# Side-chain swaps in a minibinder against a bacterial ArsR family transcriptional regulator

Target, an ArsR family transcriptional regulator: MAVHLTFAALGDPTRRALVERLTRGEATVSELAVPHDMSLPAVTKHLRVLEDAGLLTRRKRGRTVVCSLNRAPLAEAQSWLIDRQRMWSANLDRLERFLIEEKDA

Starting minibinder: SEIRRRVAARMSPEDRARYEELRAELAALEAEAARHPRLQPSGVARHRAENPGNPDKPYELSPEQQAILERIARAFIEILALLRKNYPERFQ

A model of the two together, with the target as the first chain:
């Protein structure tokens, strides 16, 4: 499971709020847009990022499309965070060393 | 540290300020979490050992512990977002 994709997708506060809403149940794109005062294209872009990371799926219900949360990547991210307790700063140090030690693009 | 300074040098002033704030917050949260046995790997290991026939038994945390873990996750996520923004060529 690619936990890094989960963390990258949740780097935006709007996407975290969308995920939080979806923990309470499935919703249409329109239902997700209203609380955030966002245009449908703007919210759809966020939902696409979440879908590409495996955090949500879409399906038809009658004439509408409903988004549902895929909880498995979230549960794995929680376990990963606890298993890495006291190593978060060290893991970032290691990543950051990688970012600067190789040829900069 | 030297590595953090070099990583931040490419960032805009706004991104750098946020990055440094988040790194300091993460360090403080690591220290806070260290005072909670259930937020340590040993706590998870004990839970699993006490429930060998039930791998799906939920690992419940107090509201305080949940908040600490959520704040850690948020800080980590935001730092990664800043790194991805400022080093996009390394995240493909």
């Amino acid at each position: 499971m690619a936990v890094h994709l989960t963390f990258a997708a949740l780097g935006d506060p709007t996407r975290r709020a969308l995920v939080e809403r979806l923990t309470r149940g499935e919703a249409t794109v329109s239902e997700l847009a209203v609380p955030h005062d966002m245009s449908l294209p703007a919210v759809t872009k966020h939902l696409r990022v979440l879908e590409d990371a495996g955090l949500l799926t879409r399906r038809k219900r009658g004439r509408t499309v409903v988004c549902s949360l895929n909880r498995a990547p979230l549960a794995e991210a929680q376990s990963w965070l606890i298993d890495r307790q006291r190593m978060w700063s060290a893991n970032l140090d290691r990543l950051e060393r990688f970012l600067i030690e190789e040829k900069d693009a | 540290s030297e590595i953090r300074r070099r990583v931040a040098a490419r960032m805009s002033p706004e991104d750098r300020a946020r990055y440094e704030e988040l790194r300091a917050e993460l360090a403080a949260l690591e220290a806070e979490a260290a005072r909670h046995p259930r937020l340590q790997p040993s706590g998870v290991a004990r839970h699993r050992a006490e429930n060998p026939g039930n791998p799906d038994k939920p690992y419940e945390l107090s509201p305080e512990q949940q908040a600490i873990l959520e704040r850690i996750a948020r800080a980590f996520i935001e730092i990664l977002a800043l790194l991805r923004k400022n080093y996009p060529e390394r995240f493909q």

All structures and binding outcomes here were predicted by computer, and none was measured.

## N51D and I77G

With N51D and I77G engineered into the binder, the target was predicted to find it an essentially unchanged partner. The starting design remained the parent sequence, meaning the best so far.

Loop position 51 made no lasting contact either way. I77, in the binder's fourth helix, had rested against target F7, L10 and G11. Glycine gave that up, which suggests the isoleucine contributed little overall.

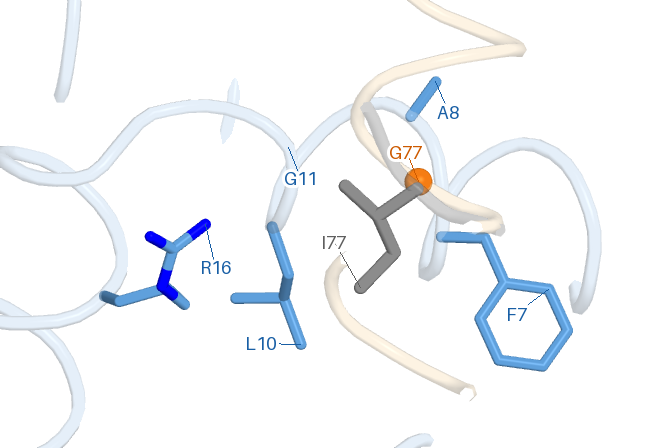
I77G near target F7, L10 and G11, with the old side chain in gray, the new one in orange and target residues in blue. Dashes in these pictures mark polar contacts in a single prediction; the text counts only contacts that most of the models share.

## I77G and A81L

Checked in silico, I77G with A81L looked like an upgrade, and this variant became the parent sequence.

G77 only grazed target F7, A8 and G11. One helical turn along, A81 had touched just target G11, whereas leucine spanned A8, G11 and D12. Alanine and glycine leave a helix surface exposed for a larger nonpolar side chain to cover. Since I77G had brought no gain alongside N51D, the leucine was the likelier source of the improvement.

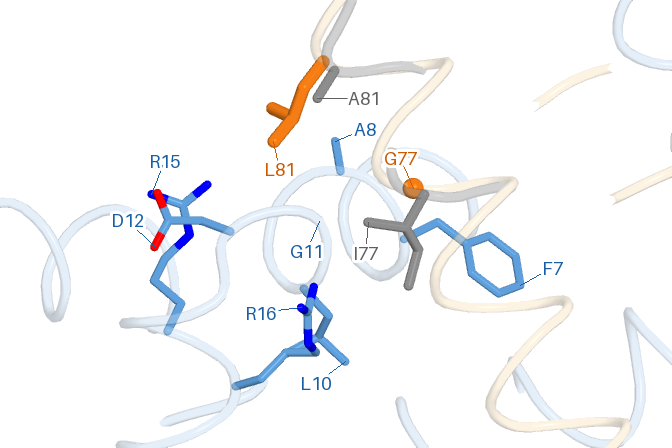
I77G and A81L beside target F7, A8, G11 and D12.

## L61I and F76A

Swapping in L61I and F76A left a much weaker predicted binder, and both were dropped.

No reliable complex emerged. In the parent sequence, loop residue L61 had only brushed target Q78, while F76, in the fourth helix, lay among target H4, F7, W80 and L92. Alanine probably left that largely hydrophobic pocket underfilled, though the swaps were not tested separately.

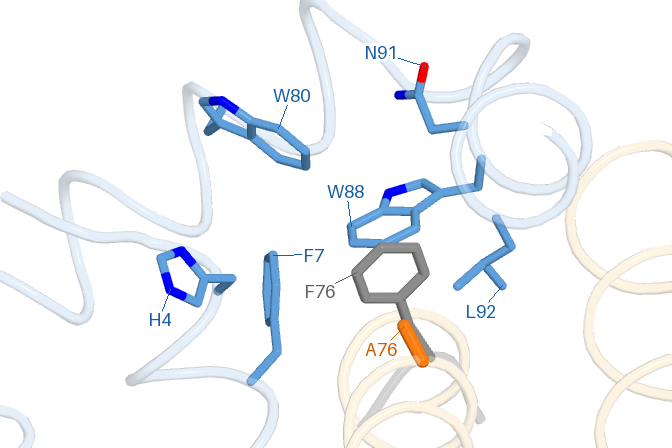
F76A among target H4, F7, W80 and L92.

## E30V and Y59F

The variant with E30V and Y59F showed far poorer predicted binding and was set aside.

Its placement on the target was uncertain. E30, in the binder's second helix, had lain against target R86, W88 and S89, hydrogen bonding to the W88 backbone and to S89. Valine's side chain cannot make such bonds. Loop residue Y59, which had touched target I82, lost only its hydroxyl, so E30V was the stronger suspect.

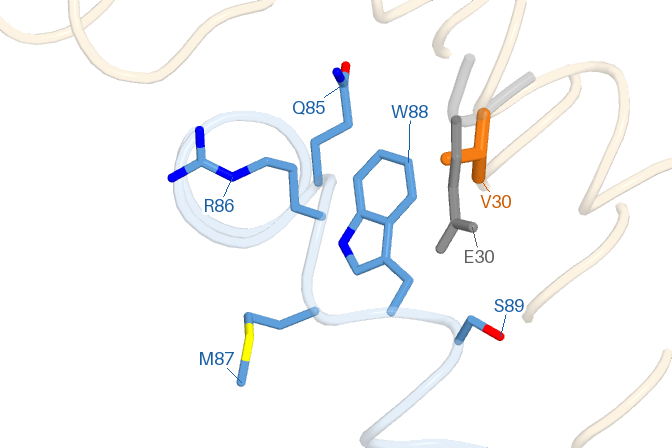
E30V next to target R86, W88 and S89.

## I3R and Y87W

I3R with Y87W: no real change in predicted binding, so the parent sequence stayed.

I3, in the first helix, had leaned on target E96, R97 and I100. Arginine kept those contacts and formed salt bridges to target D93 and E96, but it also brought positive charge close to R97. In the binder's final loop, Y87 had touched target L99 and I100, whereas tryptophan touched L99 and hydrogen bonded to its backbone. Gains and losses may have cancelled.

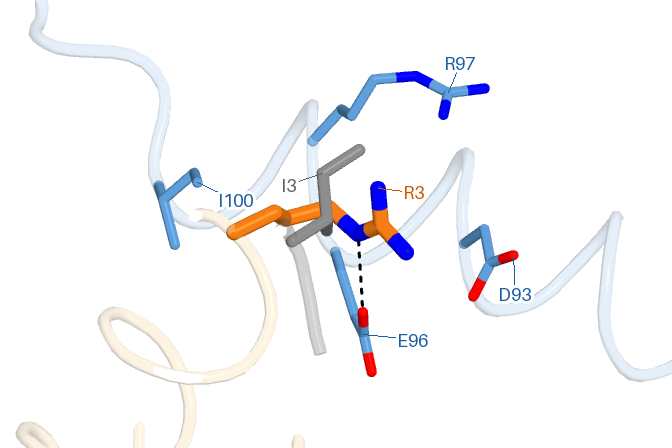
I3R facing target D93, E96, R97 and I100.

## L80Q and L81Q

Carrying L80Q and L81Q, the binder was expected to attach less firmly, and neither swap was kept.

L80, in the fourth helix, had met target H4 and A8, while glutamine merely skimmed H4, F7 and L92. Binder Q81 hydrogen bonded to the target's A8 backbone and still touched G11, but lost leucine's reach to D12. A hydrogen bond apparently could not make up for the lost nonpolar cover.

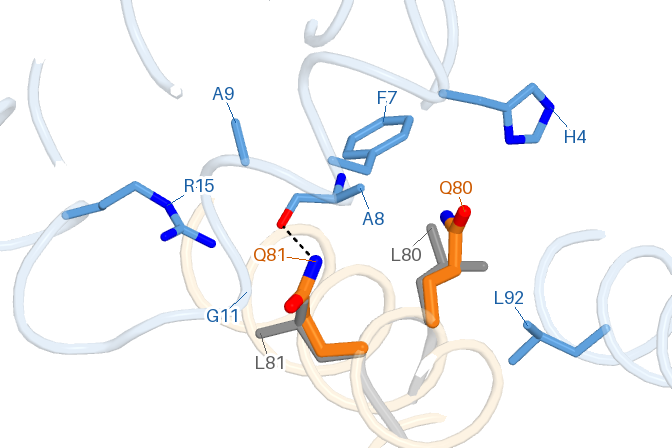
L80Q and L81Q near target H4, F7, A8 and G11.

## R23P

With R23P built in, the target was predicted to find the binder a looser partner, so arginine stayed.

From the second helix, R23 had formed salt bridges with target D93 and E96, hydrogen bonded to the S89 backbone and touched L92. Proline retained only the L92 contact. This lone swap showed that the position mattered, although lost charge pairing and proline's tendency to distort helices could both have contributed.

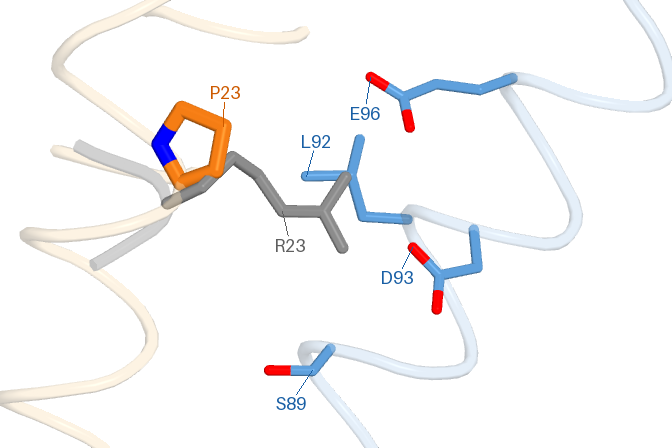
R23P opposite target S89, L92, D93 and E96.

## R48W and L80S

On the computer, R48W with L80S looked like a downgrade, and the pair was discarded.

R48, in the third helix, had hydrogen bonded to target S79, while tryptophan found no stable contact. Binder S80 still touched target A8 but no longer reached H4. As with glutamine, a polar residue at position 80 accompanied a setback, though again another swap may have shared the blame.

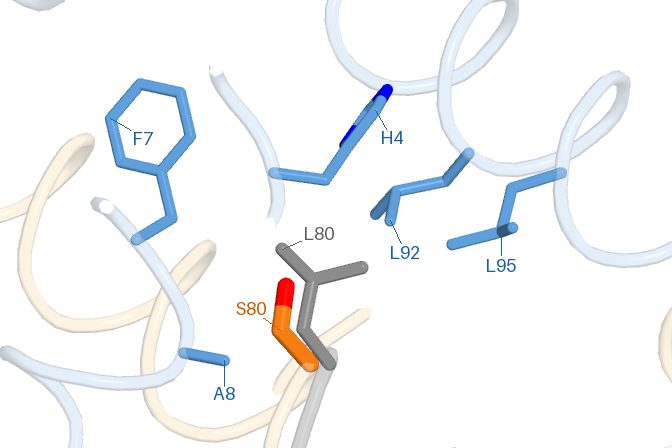
L80S beside target H4, F7 and A8.

## I3R and L81A

Introducing I3R and L81A left a weaker binder in the prediction, and the parent sequence was retained.

Binder R3 again paired with target D93 and E96 near the like-charged R97, this time without touching I100. Binder A81 lost leucine's hold on target A8, G11 and D12. Because I3R had earlier been part of a neutral variant, the missing leucine seemed the more probable cause.

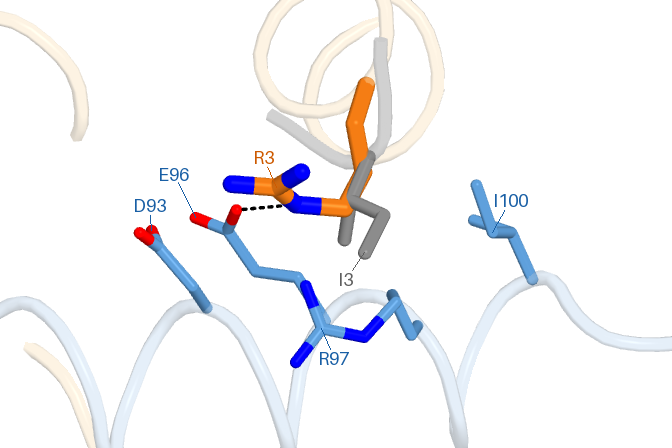
I3R alongside target D93, E96, R97 and I100.

## E30Y and L81I

The variant with E30Y and L81I showed much poorer computed binding and went no further.

The complex could not be modelled with confidence. Tyrosine replaced the binder glutamate that had hydrogen bonded to target W88 and S89, and its bulky, uncharged ring may not have suited that spot. Isoleucine branches closer to the backbone than leucine and may have fitted less well over target A8, G11 and D12. Either swap could have been responsible.

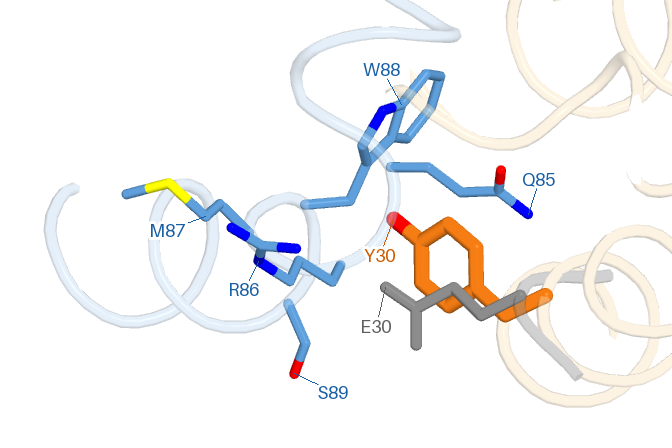
E30Y by target R86, W88 and S89.

## P37E and L83T

P37E with L83T: a better predicted binder, and the new parent sequence.

Loop position 37 had no persistent target contact before or after. Near the end of the fourth helix, L83 had touched target L95, E96 and L99, while the smaller threonine kept only L99. Elsewhere, binder L26 gained contact with target L92, and binder E30 traded a bond to the target's S89 backbone for one to R86. The interface may have settled differently, but the contacts did not clearly explain the gain.

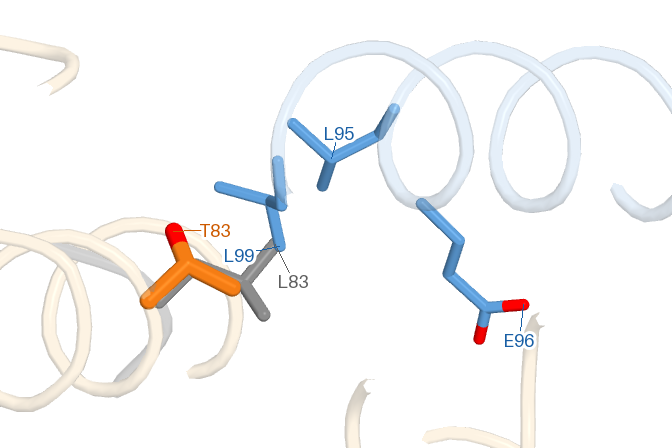
L83T near target L95, E96 and L99.

## F76I

Carrying F76I, the binder was predicted to attach about as firmly as before, and the parent sequence kept its phenylalanine.

Binder F76 had contacted target H4, F7, W80, W88 and L92. Isoleucine held on to F7 and W88. An aromatic ring therefore seemed optional here. Given the earlier alanine variant, a reasonably large hydrophobic side chain may have been what counted.

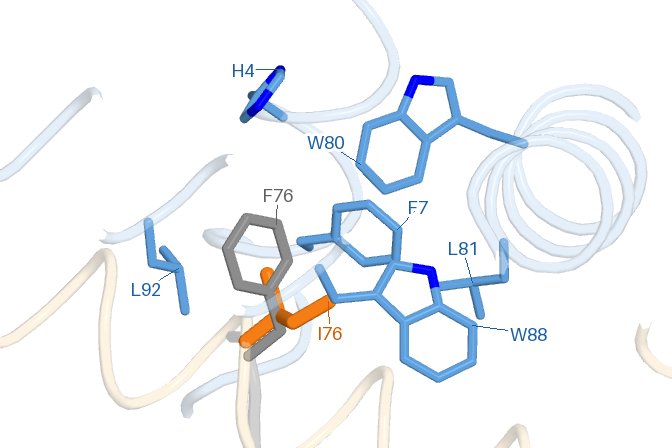
F76I amid target H4, F7, W80, W88 and L92.

## V7W and L69T

Once V7W and L69T were engineered in, the target was expected to find the binder a looser partner, and both were rejected.

V7, in the first helix, had touched target E96, and tryptophan extended to L99 and I100. In the fourth helix, L69 had nestled against target Q78, L81 and I82, whereas threonine hardly reached Q78 and L81. Lost hydrophobic contact at position 69, crowding at position 7, or both could explain the decline.

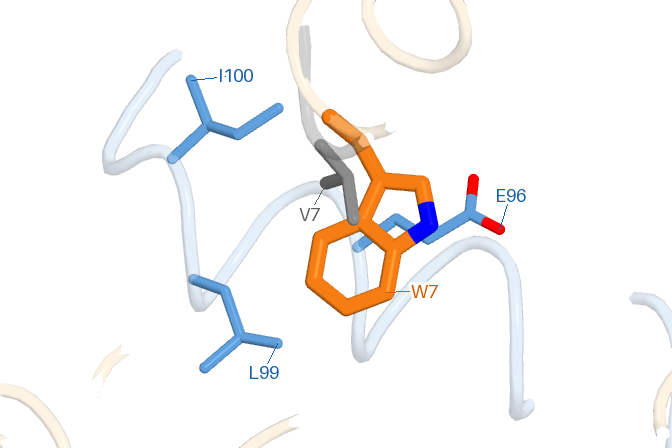
V7W against target E96, L99 and I100.

## V7Y and A33L

Checked in silico, V7Y with A33L looked like a large downgrade, so the parent sequence stood.

Like tryptophan, binder Y7 added target L99 and I100 to the E96 contact. In the second helix, A33 had just grazed target Q85, and leucine reached W88. Meanwhile, binder L26 lost target L92, and binder E30 lost its bonds to the target's R86 and M87 backbone while gaining one to S89. The larger side chains may have displaced a better fit.

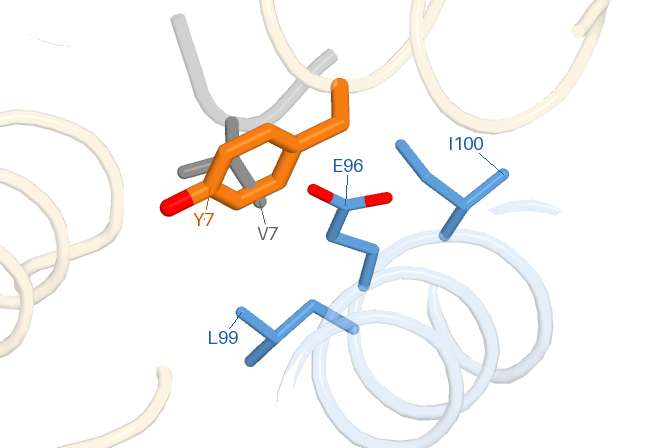
V7Y next to target E96, L99 and I100.

## V7L and I79E

Swapping in V7L and I79E made the binder much weaker by prediction, and neither was carried forward.

No dependable binding arrangement was found. I79, in the fourth helix, had sat against target L92, so glutamate would have put a charge against a hydrophobic surface. That was a plausible cause, but enlarging binder V7 beside target E96 had also accompanied both preceding setbacks.

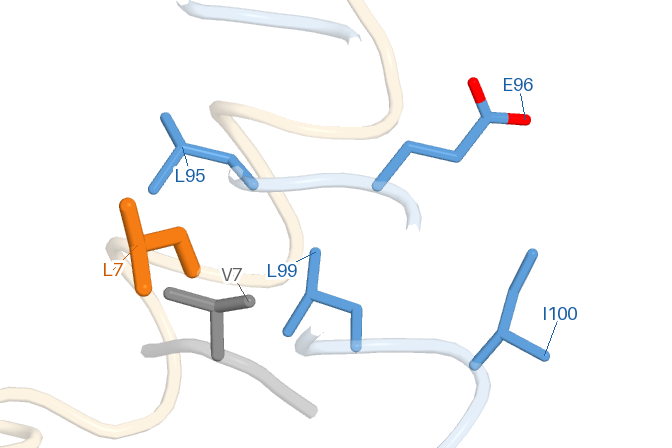
V7L near target L95, E96, L99 and I100.

## R4H and Q66D

The variant with R4H and Q66D showed poorer modelled binding and was not kept.

R4, in the first helix, had formed a salt bridge with target D93 and touched E96. Histidine, shorter and mostly uncharged, made only glancing contact with E96. Position 66, in the fourth helix, brushed target Q78 either way, making the lost salt bridge the likelier explanation.

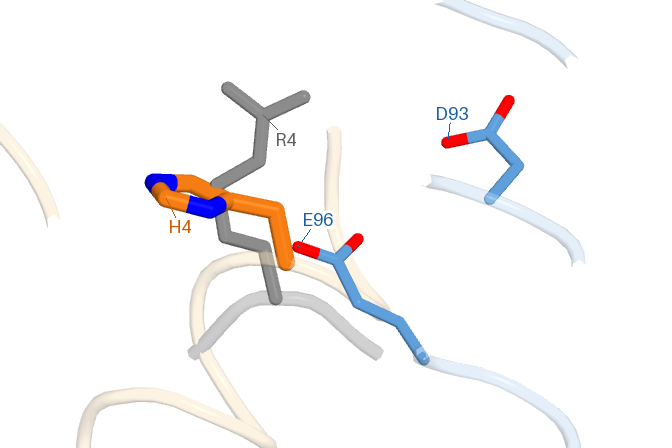
R4H facing target D93 and E96.

## R6E and F76R

R6E with F76R: a far worse predicted binder, leaving the parent sequence in place.

The prediction gave no trustworthy complex. R6, in the first helix, had touched target I100, and glutamate reversed its charge near an acidic stretch of the target. Arginine at binder position 76 would have pushed a charge among target F7, W80, W88 and L92. That burial was probably costly, though its effect was not isolated.

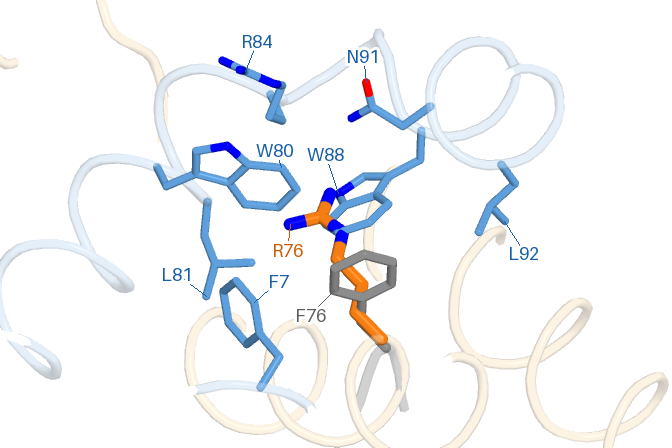
F76R among target F7, W80, W88 and L92, with the variant laid onto the earlier design's pose.

## Y87H

Carrying Y87H, the binder was predicted to attach much more firmly, and this variant became the parent sequence.

Binder Y87 had touched target L99, and histidine moved to I100. Farther away, binder S1 gained a hydrogen bond to target D93, while binder E30 and A33 picked up target M87 and W88, respectively. Some other contacts disappeared. The smaller ring may have let the binder settle better, but the contacts alone did not account for so large a gain.

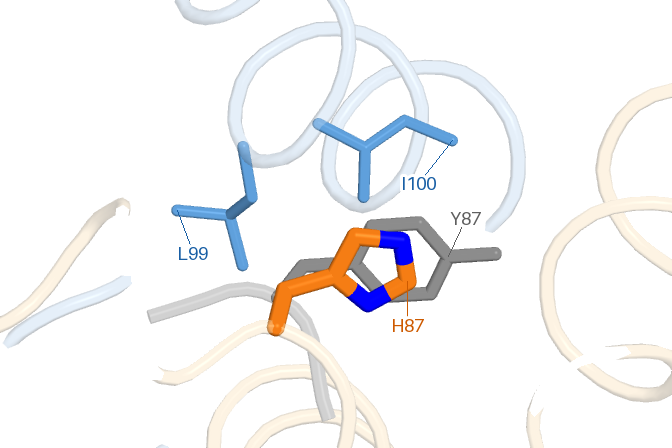
Y87H beside target L99 and I100.

## E30A and T83L

With E30A and T83L engineered in, the target was predicted to find the binder a much looser partner, and both swaps were dropped.

Binder A30 still touched target W88 and made a backbone hydrogen bond to Q85, but lost glutamate's contact with M87 and its bond to the W88 backbone. Binder T83, which by now hydrogen bonded to target E96, gave way to a leucine touching L95 and L99. Either lost bond may have mattered.

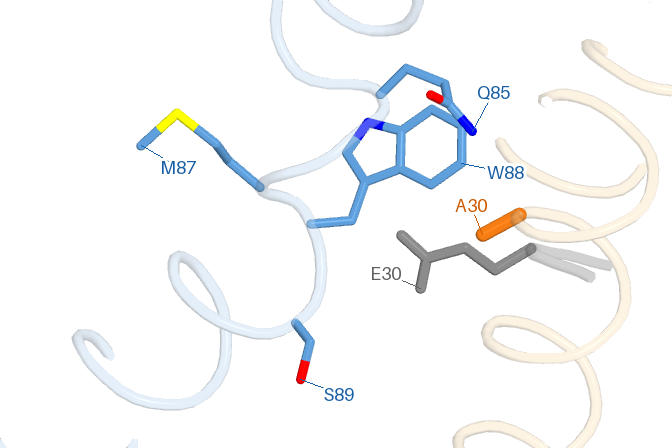
E30A near target Q85, M87, W88 and S89.

## The final sequence

The best design carried P37E, I77G, A81L, L83T and Y87H. It was predicted to bind far better than the starting design, with a confidently modelled interface.

Final minibinder: SEIRRRVAARMSPEDRARYEELRAELAALEAEAARHERLQPSGVARHRAENPGNPDKPYELSPEQQAILERIARAFGEILLLTRKNHPERFQ

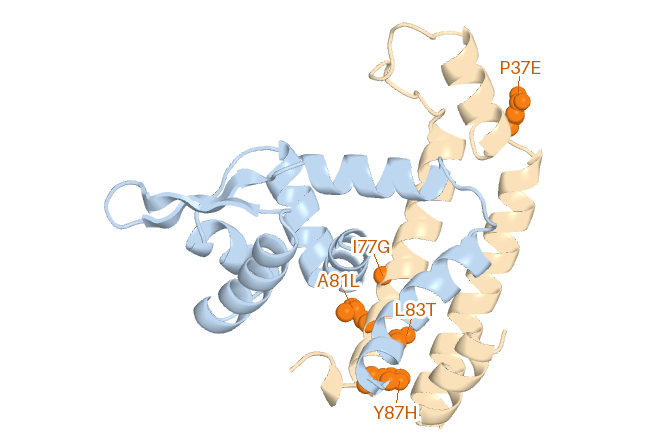
The whole final complex, with the target in pale blue, the binder in pale orange and side chains that differ from the start as orange spheres.

## What this target wants

The predictions favored a hydrophobic face on the binder's fourth helix. Position 76 accepted phenylalanine or isoleucine in the pocket around target F7 and W88. Leucine was preferred at binder position 81, over target A8, G11 and D12, while position 77 could be glycine. Binder L69, I79 and L80 supplied further nonpolar contact.

Around that core, the predictions favored specific polar partners. Binder R23 paired with target D93 and E96, and the results also supported keeping arginine at position 4. Binder E30 hydrogen bonded to the target's W88 backbone, and every variant replacing it fared much worse. Toward the binder's end, threonine at 83 and especially histidine at 87 were favored near target E96 and I100.

The predictions argued against charged or polar residues on the hydrophobic face, alanine at 76 or 81, proline at 23 and larger side chains at 7. Apart from R23P, those warnings came from paired swaps, so they apply less certainly to any one position.